Nanobody substitutions against a bacterial tRNA methyltransferase

The target is tRNA (cytidine(34)-2'-O)-methyltransferase from Bacteria.

Target sequence, numbered sequentially: MTAIVLRLALFQPDIPQNAGTMIRMAACLGLAVDIVEPAAFDVSDRHFRRSGMDYLERATVARHDSFRAFEEWRRAEGRRLVLAETDGDVALPDFAFRPNDIVMVGRESAGVTPEVREAAQASLHIPMRPGLRSINVALAAAMVMGEALRQTGGFPGRAEANRTDHEHAPPR

Starting nanobody, also numbered sequentially: QVQLVESGGGLVQAEGSLRLSCLVSGDVPNIYAMGWYRQAPGKQREFVARIANSGSTKYADSVRGRFTISKDNSKKTLYLQMGSLQPEDTAVYYCRLKSDDLYWGQGTQVTVSS

Backbone model:
Amino acid sequence: MTAIVLRLALFQPDIPQNAGTMIRMAACLGLAVDIVEPAAFDVSDRHFRRSGMDYLERATVARHDSFRAFEEWRRAEGRRLVLAETDGDVALPDFAFRPNDIVMVGRESAGVTPEVREAAQASLHIPMRPGLRSINVALAAAMVMGEALRQTGGFPGRAEANRTDHEHAPPR
Amino acid sequence: QVQLVESGGGLVQAEGSLRLSCLVSGDVPNIYAMGWYRQAPGKQREFVARIANSGSTKYADSVRGRFTISKDNSKKTLYLQMGSLQPEDTAVYYCRLKSDDLYWGQGTQVTVSS
């Protein structure tokens, strides 16, 4: 199993600026990122690079050739798949996160597929005022991952306060 | 050990009704949602309906207005009331429980004759 850290999975990302923004957030917050191909843009895309380029070298980013490949890897790692979507089963304030969760967000334009919904062990939504439809996917990801980090004690510096010399030791 | 046991399937004429039940046996600590899926011969399994722990419901477009999902927590039972049944509704219906682990029932056959 890779290091115990929350992961943010981007399902077939279609908007390069949003993907770059989420990768930047992940780098800043110590989250690992999973990109589930196919993306609707290339990593050479100018808009993607502008949004996240300086952070790409600092982020832990894994690319998966398909959702099936991602699922095989996820199951081998023993990580729970938590889907964040408008129709998710549990309101974000009521959802109990685990330190090794993978939170998946869908495409800005189309969300996720039925295959993804069936495979997800849990799903959540952000409660909104009646009649409103959605929040930009990068903003939604930030809200969800912020709550997950709060619950799991995973914000940078909090774990470091309890791990005096361990940051400079070989992987444990 | 947790088991999901469906019942209530059978043969019914078009425009008829059936009520499916799914009994949850065993202890399941963190139920997020329960639902129904179906699989017709030669087709992929498809979503029918689900009810979240909050009571919020969702239906496939093909069944909205005709089917009603509900639950009775005291009996640990999920229900699917199926009305205005059509031959296209013929399938094996599976109960699904989403919790920390994912569970499927063994299925119950629904056959709608024209």

Everything below, structures and binding effects alike, is computed from modelled complexes and not measured in a laboratory.

In the starting design, R96 in CDR3 hydrogen-bonds through its side chain to the backbone of the target's E118, and L102, also in CDR3, packs against the target's Q121. What does the variant R96V/L102P do to binding?

Prediction: the variant is predicted to diminish binding strongly, so the start remains the running best. The model finds no reliable placement for it. A likely factor is that V96 has no polar side-chain group to replace the hydrogen bond of R96, though the pair cannot be separated.

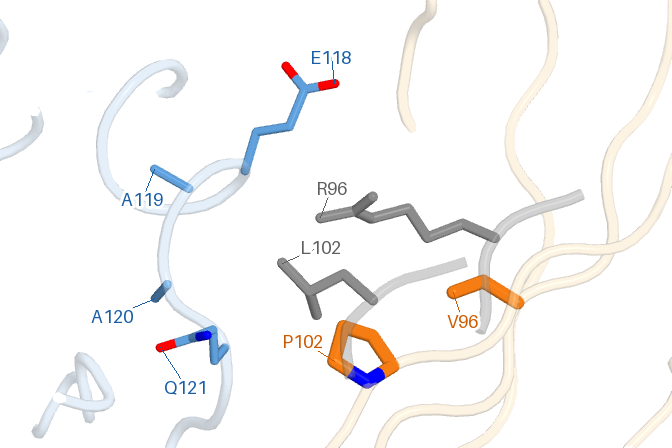
R96V and L102P in close-up, with the old side chains gray, the new ones orange and the target's E118, A119, A120 and Q121 blue. Here and below, any dashes link polar atoms that lie close in one sampled model; only those that persist from model to model count as bonds in the text.

R50, in CDR2, forms a salt bridge with the target's D89 and hydrogen-bonds to the backbone of D87. L102 packs on Q121. How does R50Y/L102S compare with the running best?

Prediction: predicted affinity falls sharply, and the start is kept. No dependable pose emerges to show new contacts. Y50 lacks the positive charge that R50 offers D89, and S102 is smaller and more polar than L102; either loss may contribute.

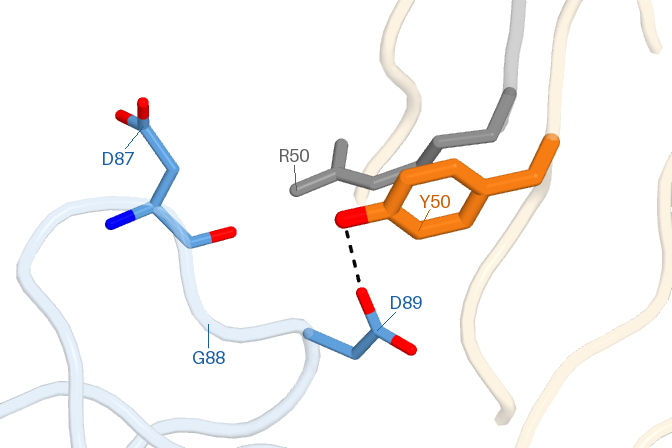
R50Y in close-up, with the target's D87, G88 and D89.

D100, in CDR3, forms salt bridges with two target arginines, R80 and R98. What follows from the single substitution D100S?

Prediction: the variant is computed to be highly unfavorable, and the running best is unchanged. Its position on the target is unresolved. Since this substitution stands alone, the loss belongs to it, probably because neutral serine cannot pair with the arginines' positive charge.

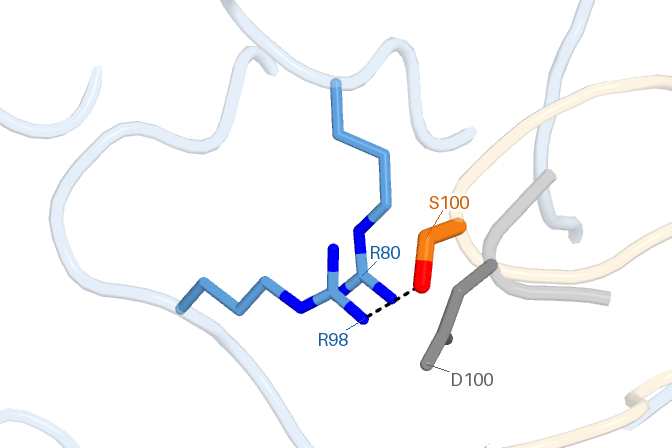
D100S in close-up, with the target's R80 and R98.

The same aspartate can be replaced by a residue that keeps the negative charge but is one carbon longer. With R80 and R98 still opposite, what does D100E do?

Prediction: binding is predicted to be reduced, though less drastically than with D100S, and D100 stays. The modelled pose is too uncertain to read contacts from. Charge alone seems not to be enough here; the extra length may fit poorly, but the contacts do not settle it.

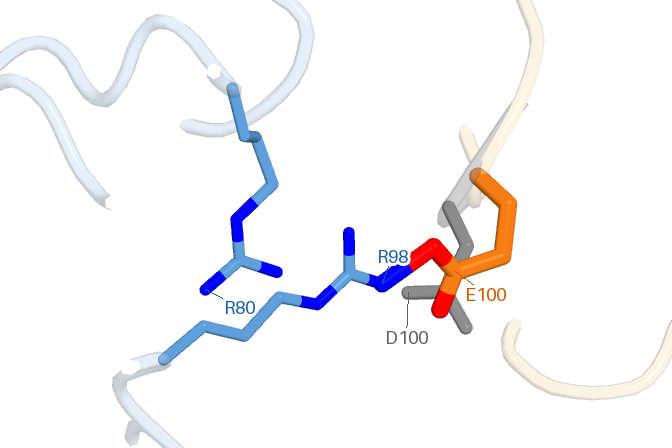
D100E in close-up, with the target's R80 and R98.

A33, in CDR1, packs against the target's D89, while D100 holds its salt bridges with R80 and R98. What is the effect of A33S/D100Y?

Prediction: the variant is disfavored by the calculation, and the start carries on as the running best. Once more the complex is not placed with confidence. Y100 has no negative charge for the arginines, which probably matters, but the share due to A33S is unknown.

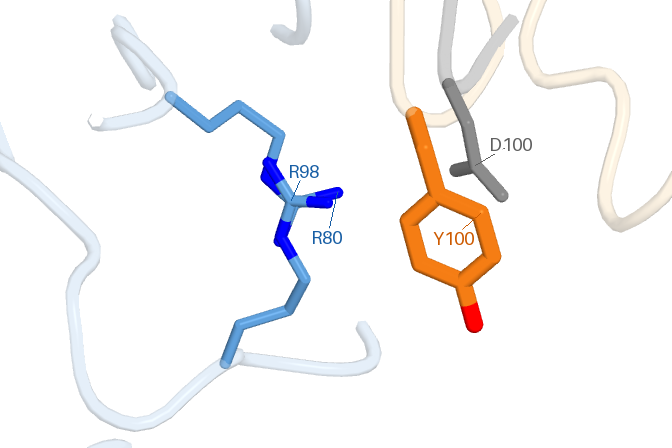
D100Y in close-up, with the target's R80 and R98.

Now the same two positions take basic or potentially basic side chains. A33 packs on the acidic D89, and D100 pairs with R80 and R98. How does A33K/D100H fare?

Prediction: predicted binding is greatly reduced, and neither substitution is kept. No trustworthy contacts can be listed. K33 could in principle suit D89, but H100 cannot supply the negative charge of D100, a plausible cause of the loss that this pairing leaves unproven.

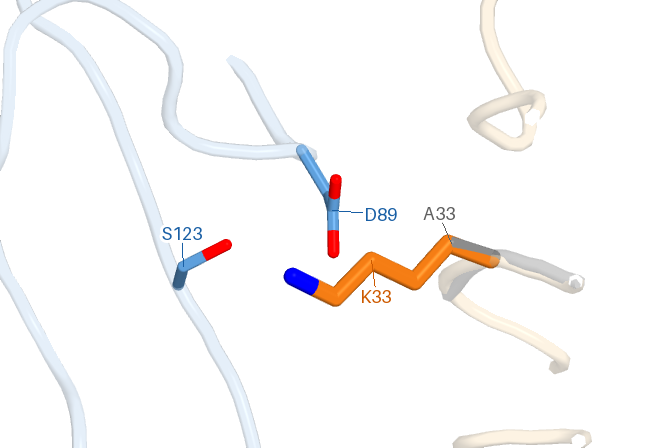
A33K, with the variant laid onto the earlier design's pose, near the target's D89 and S123.

Y32, in CDR1, hydrogen-bonds with the target's R80 and packs on V90 and A122. What happens when one aromatic residue replaces another, in Y32W?

Prediction: the variant is predicted to weaken binding severely, and Y32 is retained. The model does not settle on a clear pose. Tryptophan keeps the aromaticity but is bulkier and lacks tyrosine's hydroxyl, so an aromatic ring by itself appears insufficient.

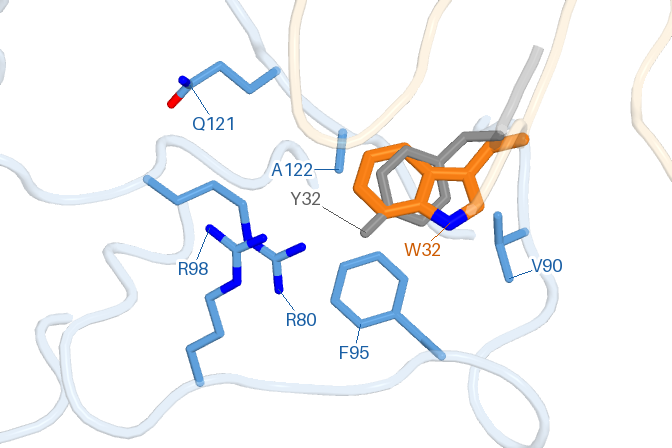
Y32W in close-up, with the target's R80, V90, F95, R98, Q121 and A122.

A52, in CDR2, packs on the target's D89. D101, in CDR3, has no steady contact with the target. What does the variant A52L/D101E do?

Prediction: this variant is predicted to boost binding and becomes the running best. L52 still packs on D89, and E101 still has no steady contact. Nearby, K58 exchanges its salt bridge with D87 for a hydrogen bond to that residue's backbone, and Y32 no longer packs on A122. The larger nonpolar surface of L52 may help, but the two substitutions are not tested apart.

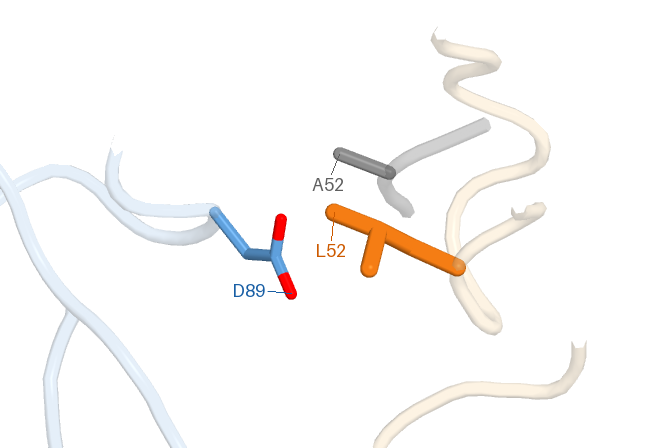
A52L in close-up, with the target's D89.

In this new running best, Y32 hydrogen-bonds with the target's R80 and R98 and packs on R80. K98, in CDR3, hydrogen-bonds through its side chain to the backbones of R117 and A120. What does Y32W/K98M change?

Prediction: predicted affinity drops steeply, and the running best stands. A reliable binding pose is missing. M98 cannot replace the hydrogen bonds of the lysine side chain, and Y32W was already unfavorable alone in the starting design, so both may contribute.

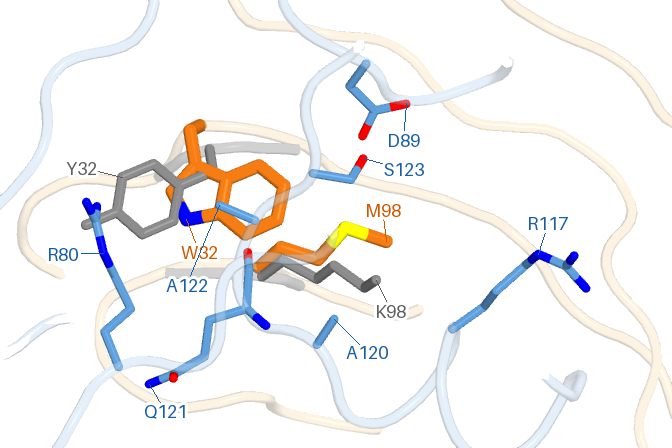
Y32W and K98M, with the variant laid onto the earlier design's pose, near the target's R80, D89, R117, A120, Q121, A122 and S123.

L52 packs on D89, and K98 reaches the backbones of R117 and A120. How does L52W/K98Q compare?

Prediction: the calculation strongly disfavors the variant, and both original residues remain. Its new contacts cannot be read with any certainty. Q98 is polar but shorter than lysine and uncharged, while W52 is much bulkier than leucine; which matters more is open.

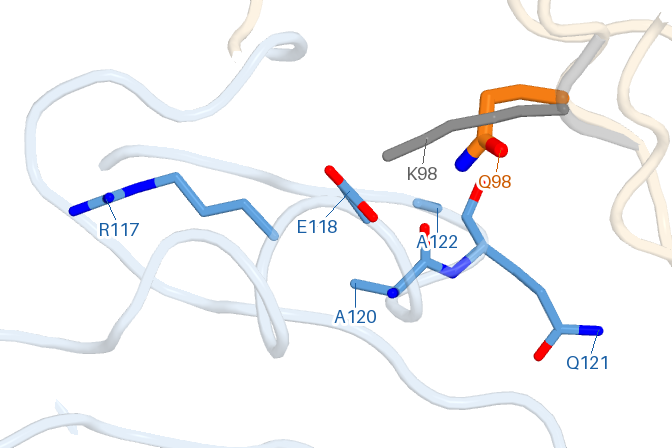
K98Q, with the variant laid onto the earlier design's pose, near the target's R117, E118, A120, Q121 and A122.

L52 still packs on the acidic D89, and L102 now packs on the target's A119 as well as Q121. What comes of L52R/L102T?

Prediction: binding is predicted to be much poorer, so the running best does not change. The modelled interface is not dependable. R52 brings a charge opposite to that of D89, yet this does not rescue the variant; the smaller, more polar T102 may cost packing.

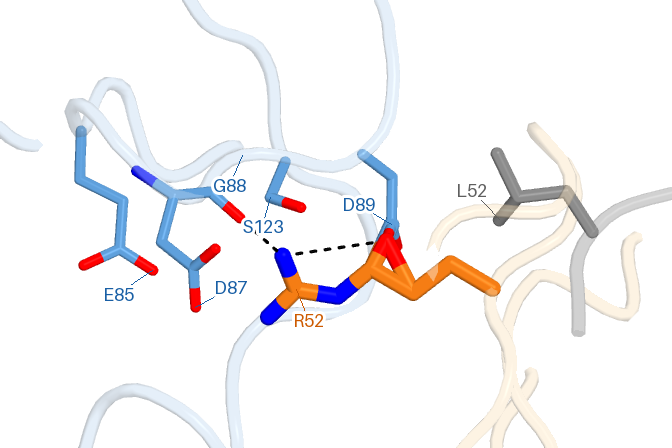
L52R in close-up, with the target's E85, D87, G88, D89 and S123.

Two polar amides can be put at the same positions, where L52 packs on D89 and L102 on A119 and Q121. What does L52N/L102Q do?

Prediction: the variant is computed to be unfavorable, and L52 and L102 are kept. Here the new contacts are visible: N52 packs on D89 and hydrogen-bonds to its backbone, while Q102 hydrogen-bonds to the backbone of A120 and packs on Q121. However, the whole pose shifts, and the hydrogen bonds from Y32 to R98, from K58 to the D87 backbone and from K98 to the R117 backbone disappear. Those losses may outweigh the local gains.

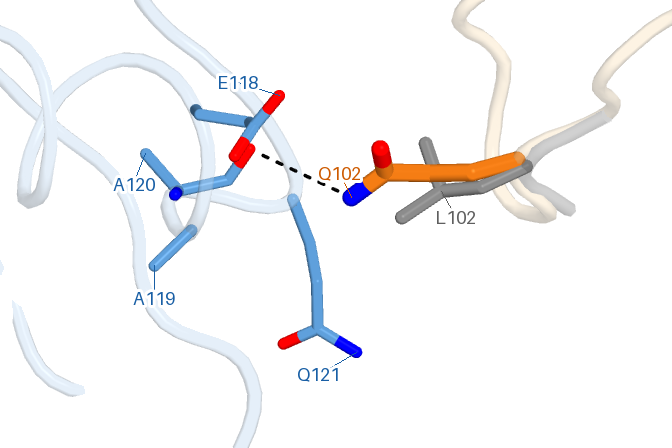
L102Q, with the old binder laid onto the new pose, near the target's E118, A119, A120 and Q121.

L102 can also be varied alone. It packs on A119 and Q121; what does trimming it in L102A do?

Prediction: predicted binding is markedly reduced, and L102 stays. No firm pose is obtained. As the only substitution, it carries the loss, which probably reflects alanine's smaller nonpolar surface.

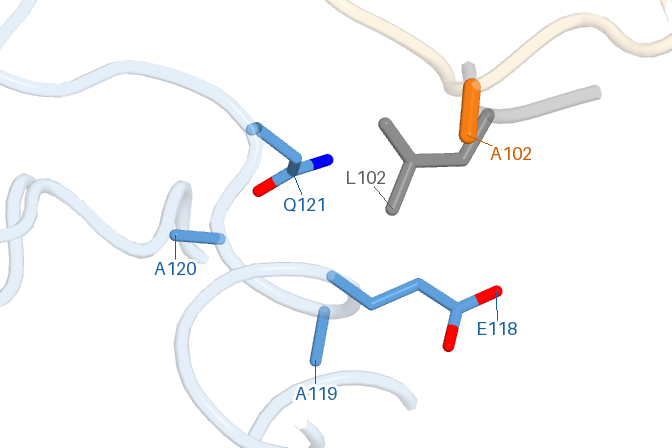
L102A in close-up, with the target's E118, A119, A120 and Q121.

K98 gets its own single test. Its side chain hydrogen-bonds to the backbones of R117 and A120. What is the effect of K98W?

Prediction: the variant is computed to be very unfavorable, and lysine is retained. The model leaves its placement unclear. Tryptophan is bulky and lacks lysine's positive charge, a likely reason for the loss.

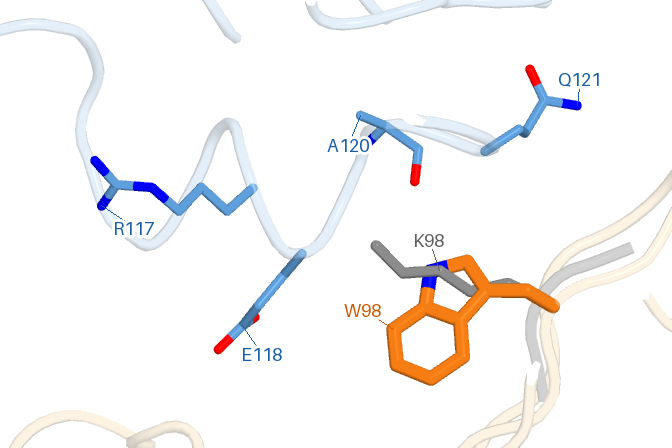
K98W, with the variant laid onto the earlier design's pose, near the target's R117, E118, A120 and Q121.

R50 packs on D89 and forms a salt bridge with it in the running best. What happens with the single substitution R50H?

Prediction: predicted affinity rises, and this variant becomes the new running best. H50 hydrogen-bonds with D89. Elsewhere K58 gains a salt bridge with D89, Y32 packs on R98 and K98 packs on A120. The smaller histidine may leave K58 better access to D89, though that is only an inference.

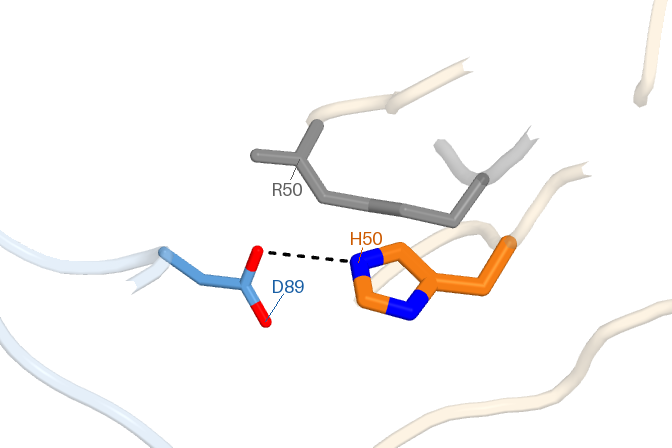
R50H in close-up, with the target's D89.

In the updated running best, N30 in CDR1 makes only slight contact with the target's R98. Y32 packs on R80, R98 and Q121 and hydrogen-bonds with R98. What does N30Y/Y32E do?

Prediction: binding is predicted to diminish greatly, and the running best is kept. Contacts in the variant remain undetermined. E32 could attract the arginines but loses the aromatic surface of Y32, a possible cause that N30Y leaves uncertain.

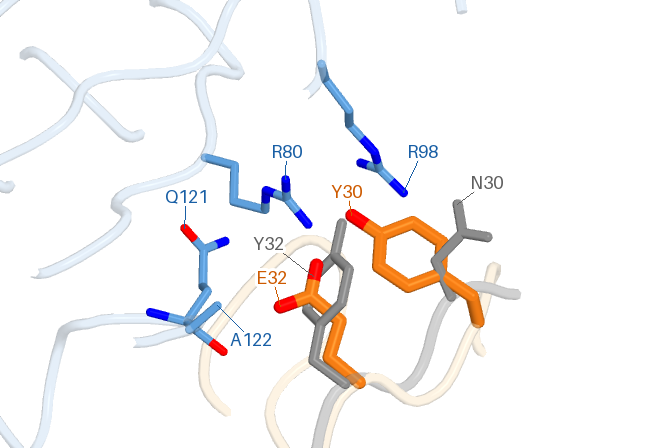
N30Y and Y32E, with the variant laid onto the earlier design's pose, near the target's R80, R98, Q121 and A122.

Y32 keeps the same contacts with R80, R98 and Q121. What if its side chain is removed altogether, in Y32G?

Prediction: the variant is heavily disfavored by the calculation, and Y32 remains. The model gives no secure pose. Glycine has no side chain to pack or hydrogen-bond, which plausibly explains the loss.

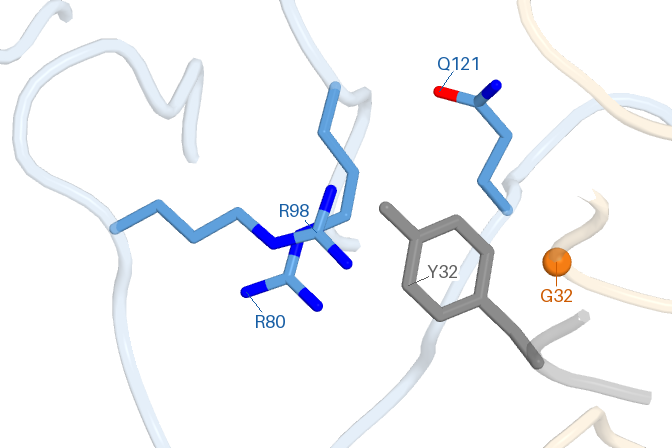
Y32G in close-up, with the target's R80, R98 and Q121.

The overall best is therefore the start with A52L/D101E and then R50H. It is predicted to bind far better than the start, and its modelled interface carries moderate confidence.

Final design: QVQLVESGGGLVQAEGSLRLSCLVSGDVPNIYAMGWYRQAPGKQREFVAHILNSGSTKYADSVRGRFTISKDNSKKTLYLQMGSLQPEDTAVYYCRLKSDELYWGQGTQVTVSS

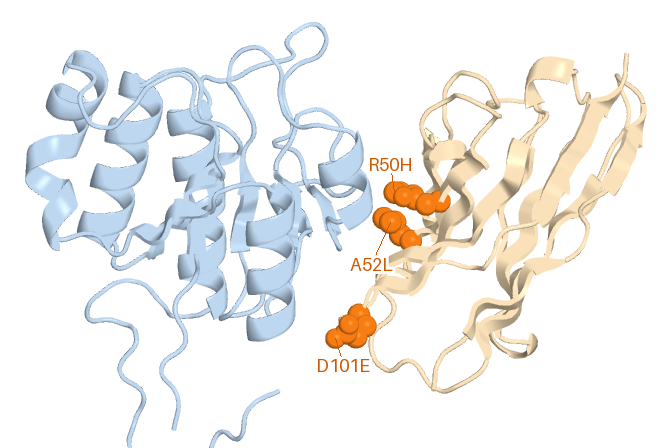
The whole final complex, with the target pale blue, the binder pale orange and the side chains that differ from the start shown as orange spheres.

What does this target want from a binder? The predictions favor matching its charges while keeping a few well-fitted side chains. Opposite R80 and R98, they favor D100: S and E both lose when tested alone, so negative charge seems to matter but does not suffice. Y32 serves the same arginines. W and G fail there alone, and E fails alongside N30Y, which favors keeping tyrosine itself.

Around the acidic D87 and D89, the predictions favor H50 over R50, with K58 close by, although K58 is never varied. L52 arrives together with D101E, so its own benefit is unproven; its replacements W, R and N all lose, but always beside another substitution.

Along the stretch from R117 to Q121, K98 is favored for its hydrogen bonds to the target's backbone, and W98 loses alone. L102 is favored as a nonpolar side chain of sufficient size: A102 loses alone, and P, S, T and Q lose in combinations. R96 and the framework residue R45 both contact E118 in the model, but R96 is changed only alongside L102, and R45 never.

The predictions therefore advise against neutralizing D100, shrinking L102, or replacing Y32 or K98. Positions 30 and 33 change only in company, so their own effects stay open.